# Recognizing a strand and its neighboring helix on an Smr domain

An exposed β-strand beside a helix poses a mixed chemical problem. Backbone groups need precisely aligned hydrogen-bond partners, nonpolar side chains need a complementary shape, and charged residues must be compensated for any water they lose. An Smr domain-containing protein from Candidatus Terrybacteria presented such a site to an antibody Fv.

Target sequence: MAITKAEILGRLTQDQEAAASALEATIDAEIRRNYVGRELVVTISHWPHERIRQELERRYREAGWILSFHSDQRDGSWITVS

Starting Fv: VH: QVQLQESGPGLVKPSETLSLTCTVSGGSISSKRYYWGWIRQPPGKGLEWIGSIHVSGNADYNPSLKSRVTISVDTSKNQFSLKMNSMTAADTAVYYCARLLRIILFESNGPTLSYIQYWGQGTLVTVSS VL: QSALTQPPSVSGAPGQRVAISCTGSSANIGADYAVHWYQQLPRTAPKLLIYGNNKRPSGVPDRFSGSQSGTSASLVITGLQPEDEADYFCQSYDDSLGTYVFGTGTKVTVL

Backbone model:
């Protein structure tokens, strides 16, 4: 059965999945180390592809977190976790 | 052009409380992006981390000092402060305030923790009777 | 015992290469905690030189470079200049102590 156009458009590539998993592991480590019931703020060195951000937001929401990606011309890029 | 300036007493008696203030100019302490910290350097010795705070109230303290240290933020004055109780001669040091970033590096698998982006000028605090 | 150990001093002539080691353990650098470097010119506050092992902030010359391997890190200065005469400190985090730790400091002398 041929793969659908929707399946291709709706999922991460292998490289995107590897990047998402690596960032997830780092965010988990930050949470374990630094979350004390108050919002965490962490700068990120690159702005991830939209699909990676959407997938990570979904994964953390399913785990009971609010992960948000932020960008500002003055302040650069960061995430918040609460 | 963020600038940080420490202010407070240069002389503190033993057992008393040190109170220092850091005034931030050229930037806002209300920014959610940055952490605000204190580091000290005893004369002729190395640097020692004291602690940091985020505007949300999230604070991190050196465990060896935690029982006697409080860091707080005053957003209306664009300032943050350090209080340290029960001062002794061993607490004589230059005290620096600092703006910190916590960063995740995509090319690294390790945790990324705070680093000091900008240091204040430093203020000498002597503990003497 | 300091968690991060540096040589007390290194020296070089103008134009030469010097390297400063920062020796840690499995509780800090060996646990993949990033290493940051600071330069402190005489009678001034420290200044950020390298962050995240090998990244230079804007305004830091490319003759400064950092690296990390195993439980140690290194700061290299190539094309040594007279204005590089300063104290240099590494910084990381230590799981055993539960806090950020600084290296013992290295004085660089330009001959």
């Amino acid at each position: 059965m041929a793969i659908t156009k929707a399946e291709i458009l709706g999922r991460l590539t292998q490289d995107q999945e590897a990047a998402a998993s690596a960032l997830e592991a780092t965010i988990d480590a930050e949470i374990r180390r630094n979350y004390v019931g108050r919002e965490l703020v962490v700068t990120i060195s690159h702005w991830p592809h939209e699909r990676i951000r959407q997938e990570l937001e979904r994964r953390y929401r399913e785990a009971g977190w609010i992960l948000s990606f932020h960008s500002d011309q003055r302040d650069g890029s960061w995430i918040t976790v609460s | 052009q963020v600038q940080l300036q420490e202010s407070g007493p240069g002389l503190v008696k033993p057992s008393e409380t040190l109170s220092l203030t850091c005034t931030v100019s050229g930037g806002s302490i209300s920014s959610k992006r940055y952490y605000w910290g204190w580091i000290r350097q005893p004369p002729g010795k190395g640097l020692e981390w004291i602690g940091s705070i985020h505007v949300s109230g999230n604070a991190d303290y050196n465990p060896s000092l935690k029982s006697r240290v409080t860091i707080s933020v005053d957003t209306s004055k664009n300032q943050f402060s350090l209080k340290m109780n029960s001062m002794t001669a061993a607490d004589t040091a230059v005290y620096y305030c600092a703006r910190l970033l916590r960063i995740i590096l995509f090319e690294s698998n390790g945790p990324t923790l705070s680093y000091i982006q900008y240091w204040g000028q430093g203020t000498l605090v002597t503990v003497s009777s | 015992q300091s968690a991060l150990t540096q040589p007390p001093s290194v020296s070089g002539a103008p134009g030469q290469r010097v390297a400063i080691s920062c020796t840690g353990s499995s509780a800090n650098i060996g646990a993949d905690y990033a290493v940051h470097w600071y330069q402190q010119l005489p009678r001034t506050a420290p200044k950020l030189l390298i962050y995240g092992n090998n990244k230079r902030p804007s305004g830091v010359p490319d003759r400064f470079s950092g690296s990390q391997s195993g439980t140690s890190a290194s700061l290299v200065i190539t094309g040594l200049q007279p204005e590089d005469e300063a104290d240099y400190f590494c910084q990381s985090y230590d799981d055993s102590l539960g806090t950020y730790v600084f290296g013992t400091g290295t004085k660089v002398t330009v001959l």

All structures and effects on binding were computed, not measured. Antibody residues carry the prefix VH or VL, and residues without a prefix belong to the target. Numbering is sequential along each chain and follows no antibody scheme.

## The exposed strand and its borders

The first mutation, VH R102P, replaced a CDR-H3 arginine that formed a salt bridge with E30 on the target's helix and paired its backbone with T43 on the strand. The mutant scored below the starting design, and its position on the target was uncertain. Proline has neither a positive charge nor a backbone NH, so both interactions probably suffered.

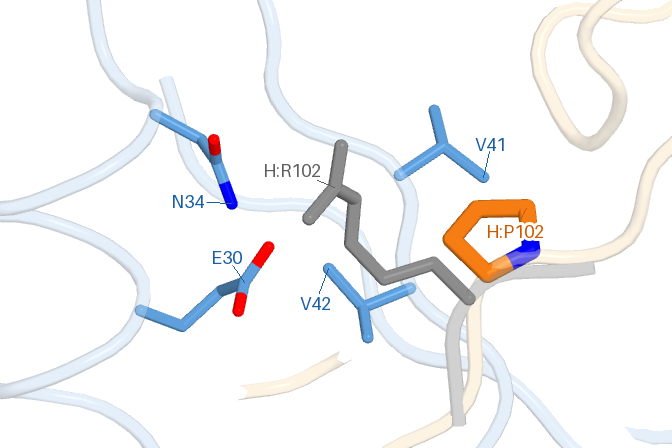
VH R102P near E30, N34, V41 and V42, with the old side chain in gray, the new one in orange and target residues in blue. In every panel, a dashed line is a polar contact in that particular model; the discussion ignores those that don't recur across predictions.

In CDR-H2, VH G57T added a side chain to a glycine that only grazed R38. Predicted binding was essentially unchanged, and the mutation was not kept. Threonine made equally little contact. Changes elsewhere may have balanced out, as VH Y34 gained a hydrogen bond to D75 while VH Y35 lost its bond to V41.

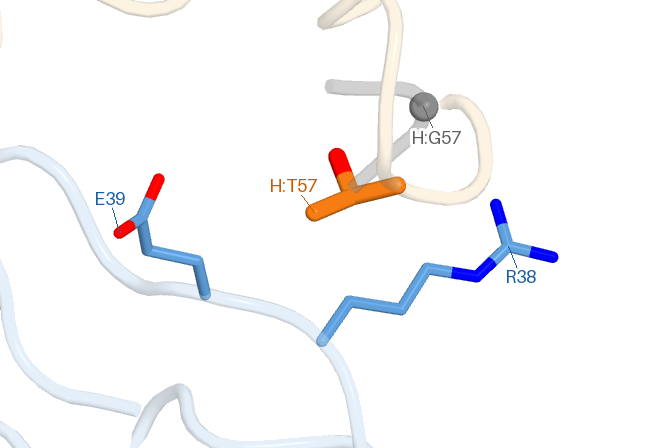
VH G57T beside the target's R38 and E39.

VH Y35L removed a CDR-H1 tyrosine that lay against V41 and hydrogen-bonded to its backbone. This was computed to be unfavorable, and no reliable complex emerged. Leucine preserves nonpolar character, so the missing hydroxyl or the ring's reach may explain the loss.

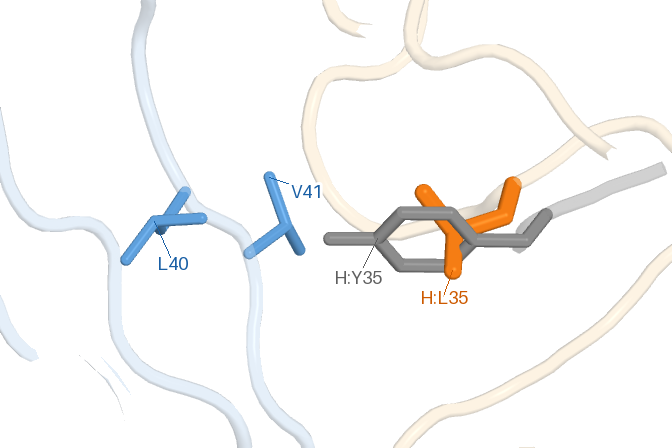
VH Y35L with the target's L40 and V41.

Nearby, VH R33Q altered an arginine that hydrogen-bonded to T43 and the backbone of D75 while resting against D75 and G76. Predicted binding was reduced. The new contacts could not be assigned, but glutamine is shorter and uncharged, and it plausibly gave up an attraction to the acidic D75.

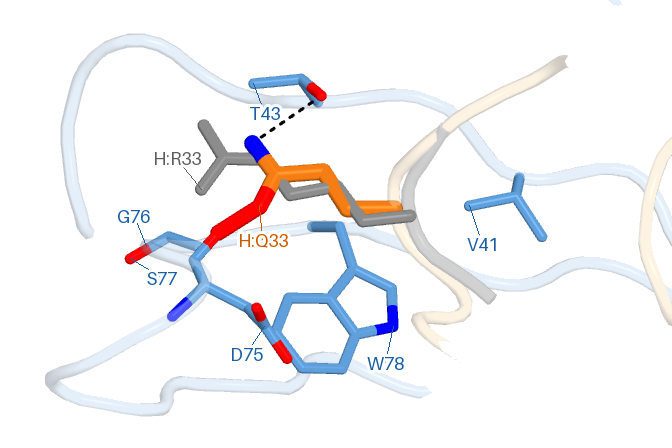
VH R33Q among the target's V41, T43, D75, G76 and W78.

## CDR-H3 between strand and helix

VH F106N exchanged a phenylalanine that nestled against L23, H46 and P48, with its backbone hydrogen-bonded to S45. The mutation was predicted to be deleterious and left the binding geometry unresolved. A small polar amide was probably a poor substitute for an aromatic ring on this largely nonpolar patch.

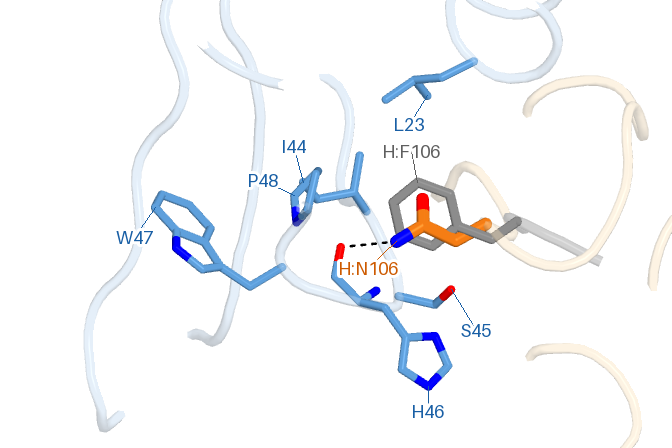
VH F106N with the target's L23, S45, H46, W47 and P48.

VH I103P put proline in place of an isoleucine lying across T43 and S45. The mutant scored below the starting design and could not be placed with confidence. Both flanking VH residues had paired their backbones with the target strand, and proline's constrained ring may have disturbed that alignment.

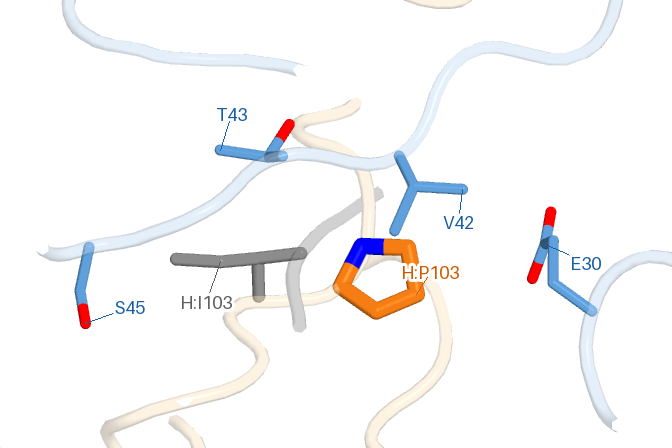
VH I103P near the target's E30, V42, T43 and S45.

VH I104L moved a methyl branch in a residue that touched L23 and T26 on the helix and V42 and I44 on the strand, and whose backbone paired with T43 and S45. The change was predicted to be neutral and was not adopted. Leucine kept the backbone bonds and the contacts with T26 and V42 but lost L23 and I44. Gains elsewhere, including a hydrogen bond from VH E107 to S45, may have compensated.

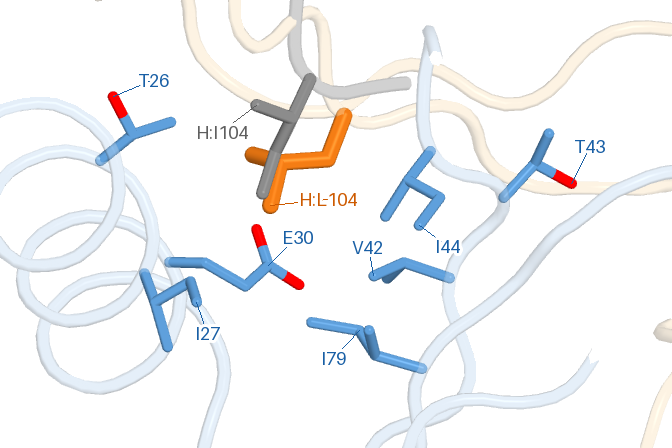
VH I104L among the target's T26, I27, V42, I44 and I79.

VH I103Y tested an aromatic ring in place of the isoleucine over T43 and S45. Predicted binding was reduced, with no dependable model of the contacts. Together with the proline result, this suggested a need for a compact side chain that favors an extended backbone, as β-branched isoleucine does.

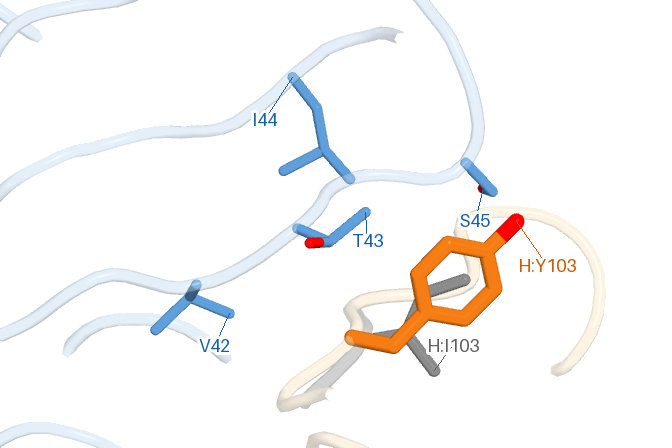
VH I103Y alongside target residues V42 to S45.

## The R38 loop and the polar side of the helix

VH S56G removed the side chain of a CDR-H2 serine whose backbone hydrogen-bonded to R38. The mutant scored about level with the starting design and was set aside. Glycine could in principle make the same bond, although the modelled complex was too uncertain to show whether it did.

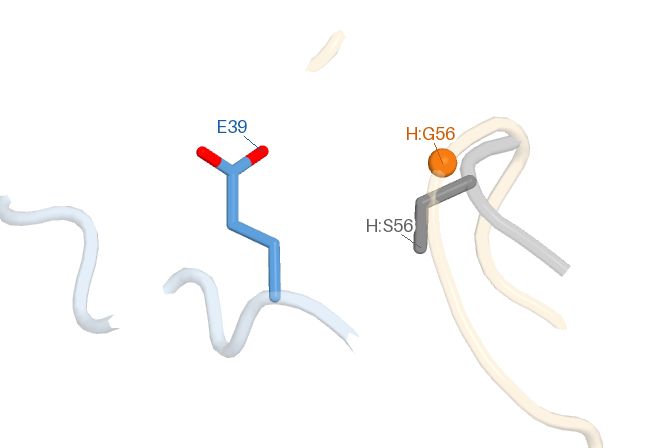
VH S56G overlaid on the earlier design's pose, near the target's E39.

VH R102Y replaced the arginine that engaged E30 and T43, this time preserving the backbone NH. The substitution was computed to be unfavorable, and its contacts remained undefined. Tyrosine and proline both lack arginine's charge and flexible reach, a plausible common cause of their losses.

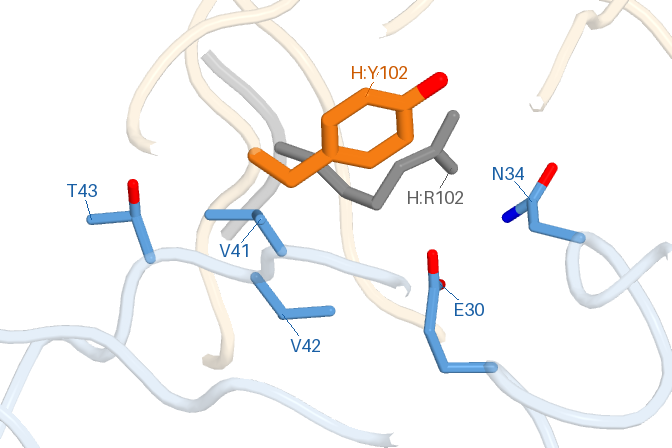
VH R102Y with the target's E30, N34, V41, V42 and T43.

VH L113V shortened a CDR-H3 leucine that had no persistent contact with the target. Predicted binding was about the same, so leucine stayed. Valine likewise found no stable partner, which probably explains the indifference. Elsewhere, VH R33 gained contact with W78 and VH H54 lost contact with V41, among other shifts.

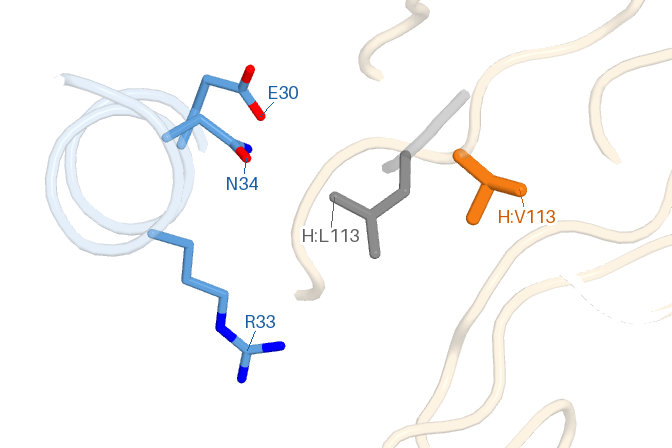
VH L113V with the target's E30, R33 and N34.

## The D75 region and the nonpolar groove

VH R33K retained the positive charge of the arginine that met T43, D75 and G76. Predicted binding was improved, and this mutant became the best design so far. Lysine lay against T43 and D75 and hydrogen-bonded to T43 through its backbone, while VH I103 gained contact with I44. Given the glutamine result, a cation seemed useful here, and the slimmer one may have fitted better despite losing the bond to D75's backbone.

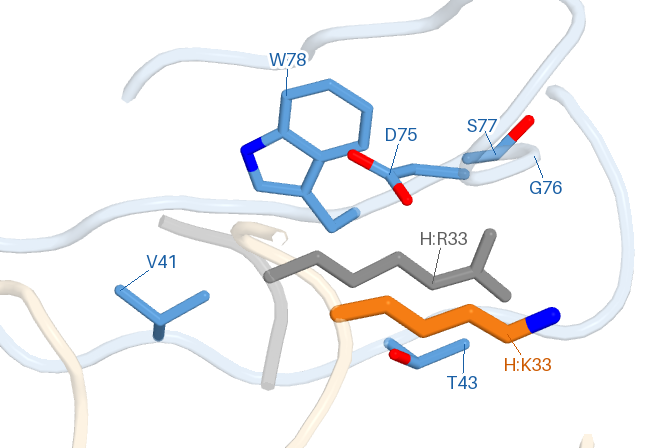
VH R33K among the target's V41, T43, D75, G76 and W78.

On that background, VH I104K introduced a charge at the isoleucine lodged among L23, T26, V42 and I44. The mutant scored far below the best design so far and yielded no trustworthy arrangement. Since leucine had been tolerated, the likely cost was stripping water from an ammonium group in a mostly nonpolar groove.

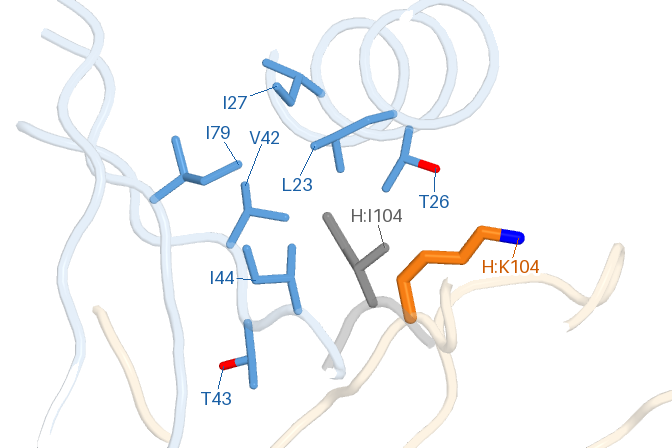
VH I104K among the target's L23, T26, I27, V42 and I44.

VH S30K lengthened a CDR-H1 serine that only brushed R74. It was predicted to be deleterious. The lysine's contacts could not be established, so repulsion from R74 or a change in loop shape remained conjectures.

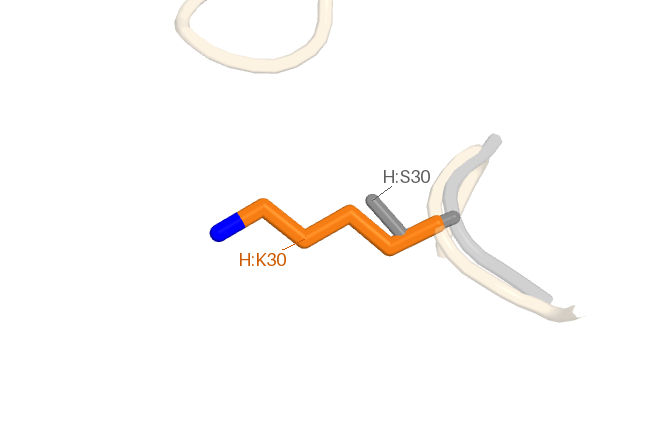
VH S30K, with no target residue close enough to be drawn.

VH K32Y replaced a lysine that leaned on W78 and hydrogen-bonded to D75 through its backbone. The mutation was computed to be favorable and was carried forward with VH R33K. Tyrosine kept the same partners, so new contacts did not explain the gain. Its flat ring may have complemented W78 better than a flexible, charged chain had.

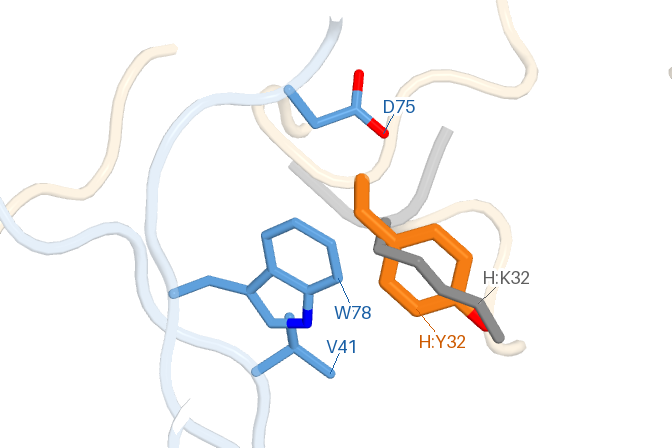
VH K32Y beside the target's V41, D75 and W78.

## Along CDR-H3 from base to tip

VH I116K altered an isoleucine near the base of CDR-H3 that made no lasting contact with the target. Predicted binding was sharply reduced, and the Fv had no well-defined placement. Direct contacts offered no explanation, but isoleucine may have supported the loop through packing within the antibody.

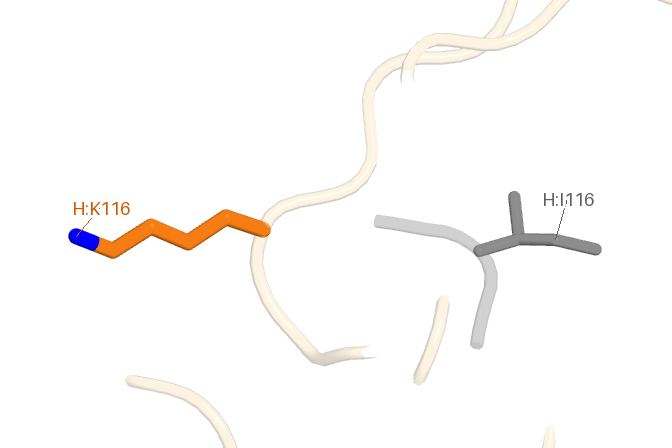
VH I116K overlaid on the earlier design's pose, with no target residue close enough to be drawn.

At the loop's other end, VH L101Q substituted a polar amide for a leucine resting on T43. This was computed to be strongly unfavorable, and no credible binding mode was found. Leucine may have both shielded the neighboring backbone hydrogen bonds from water and steadied the loop.

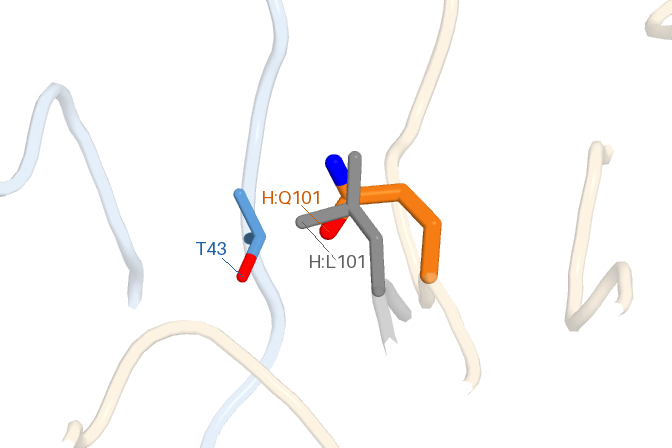
VH L101Q next to the target's T43.

VH L105I changed the branching of a leucine in marginal contact with S45. The mutant scored above the best design so far and was kept. Isoleucine also only skimmed S45, leaving the gain unexplained by contacts. Its preference for an extended backbone may have helped to position VH I104 and VH F106.

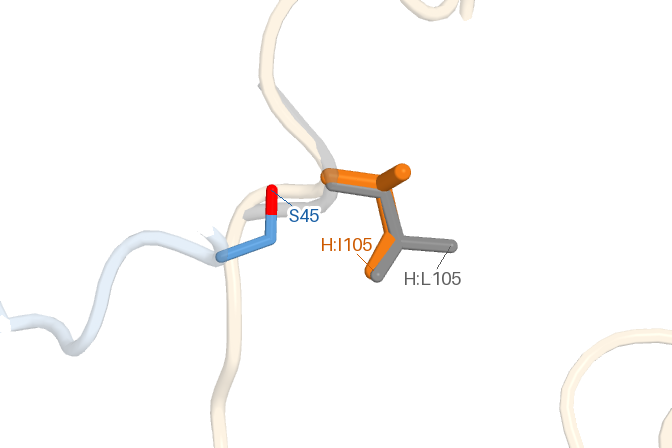
VH L105I next to the target's S45.

## The interface as a whole

The best design overall combined VH K32Y, VH R33K and VH L105I. It scored far above the starting design, and its interface was predicted with confidence.

Final Fv: VH: QVQLQESGPGLVKPSETLSLTCTVSGGSISSYKYYWGWIRQPPGKGLEWIGSIHVSGNADYNPSLKSRVTISVDTSKNQFSLKMNSMTAADTAVYYCARLLRIIIFESNGPTLSYIQYWGQGTLVTVSS VL: QSALTQPPSVSGAPGQRVAISCTGSSANIGADYAVHWYQQLPRTAPKLLIYGNNKRPSGVPDRFSGSQSGTSASLVITGLQPEDEADYFCQSYDDSLGTYVFGTGTKVTVL

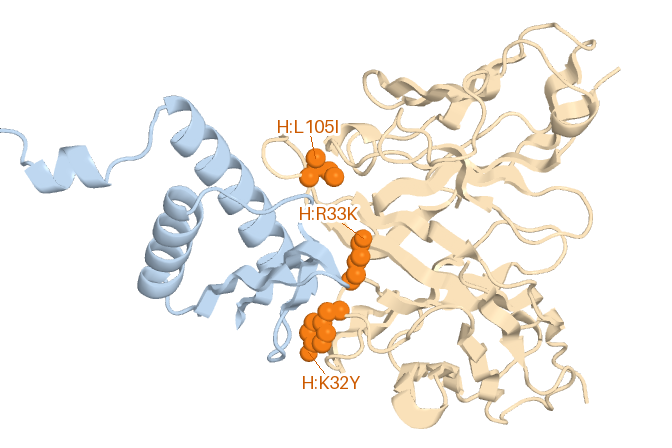
The whole final complex, with the target in pale blue, the Fv in pale orange and the side chains that differ from the start as orange spheres.

The predictions favored an extended CDR-H3 whose backbone paired with T43 and S45 and whose side chains covered the adjoining surface. This meant leucine at VH 101, isoleucine at VH 103 and VH 105, an aliphatic residue in the groove at VH 104, and phenylalanine against L23, H46 and P48 at VH 106. Arginine was preferred at VH 102, although its salt bridge was absent from the final model, where VH T112 hydrogen-bonded to E30.

In CDR-H1, the predictions favored tyrosine against W78 at VH 32, a positive charge near D75 at VH 33, preferably lysine, and tyrosine reaching the V41 backbone at VH 35. The mutations tried at VH 56, VH 57 and VH 113 made little computed difference.

The predictions argued against proline in the strand-pairing segment, tyrosine at VH 102 or VH 103, asparagine at VH 106 and lysine at VH 30. Most of all, they disfavored polar or charged replacements for the aliphatic residues at VH 101, VH 104 and VH 116, even though the last of these had no steady hold on the target.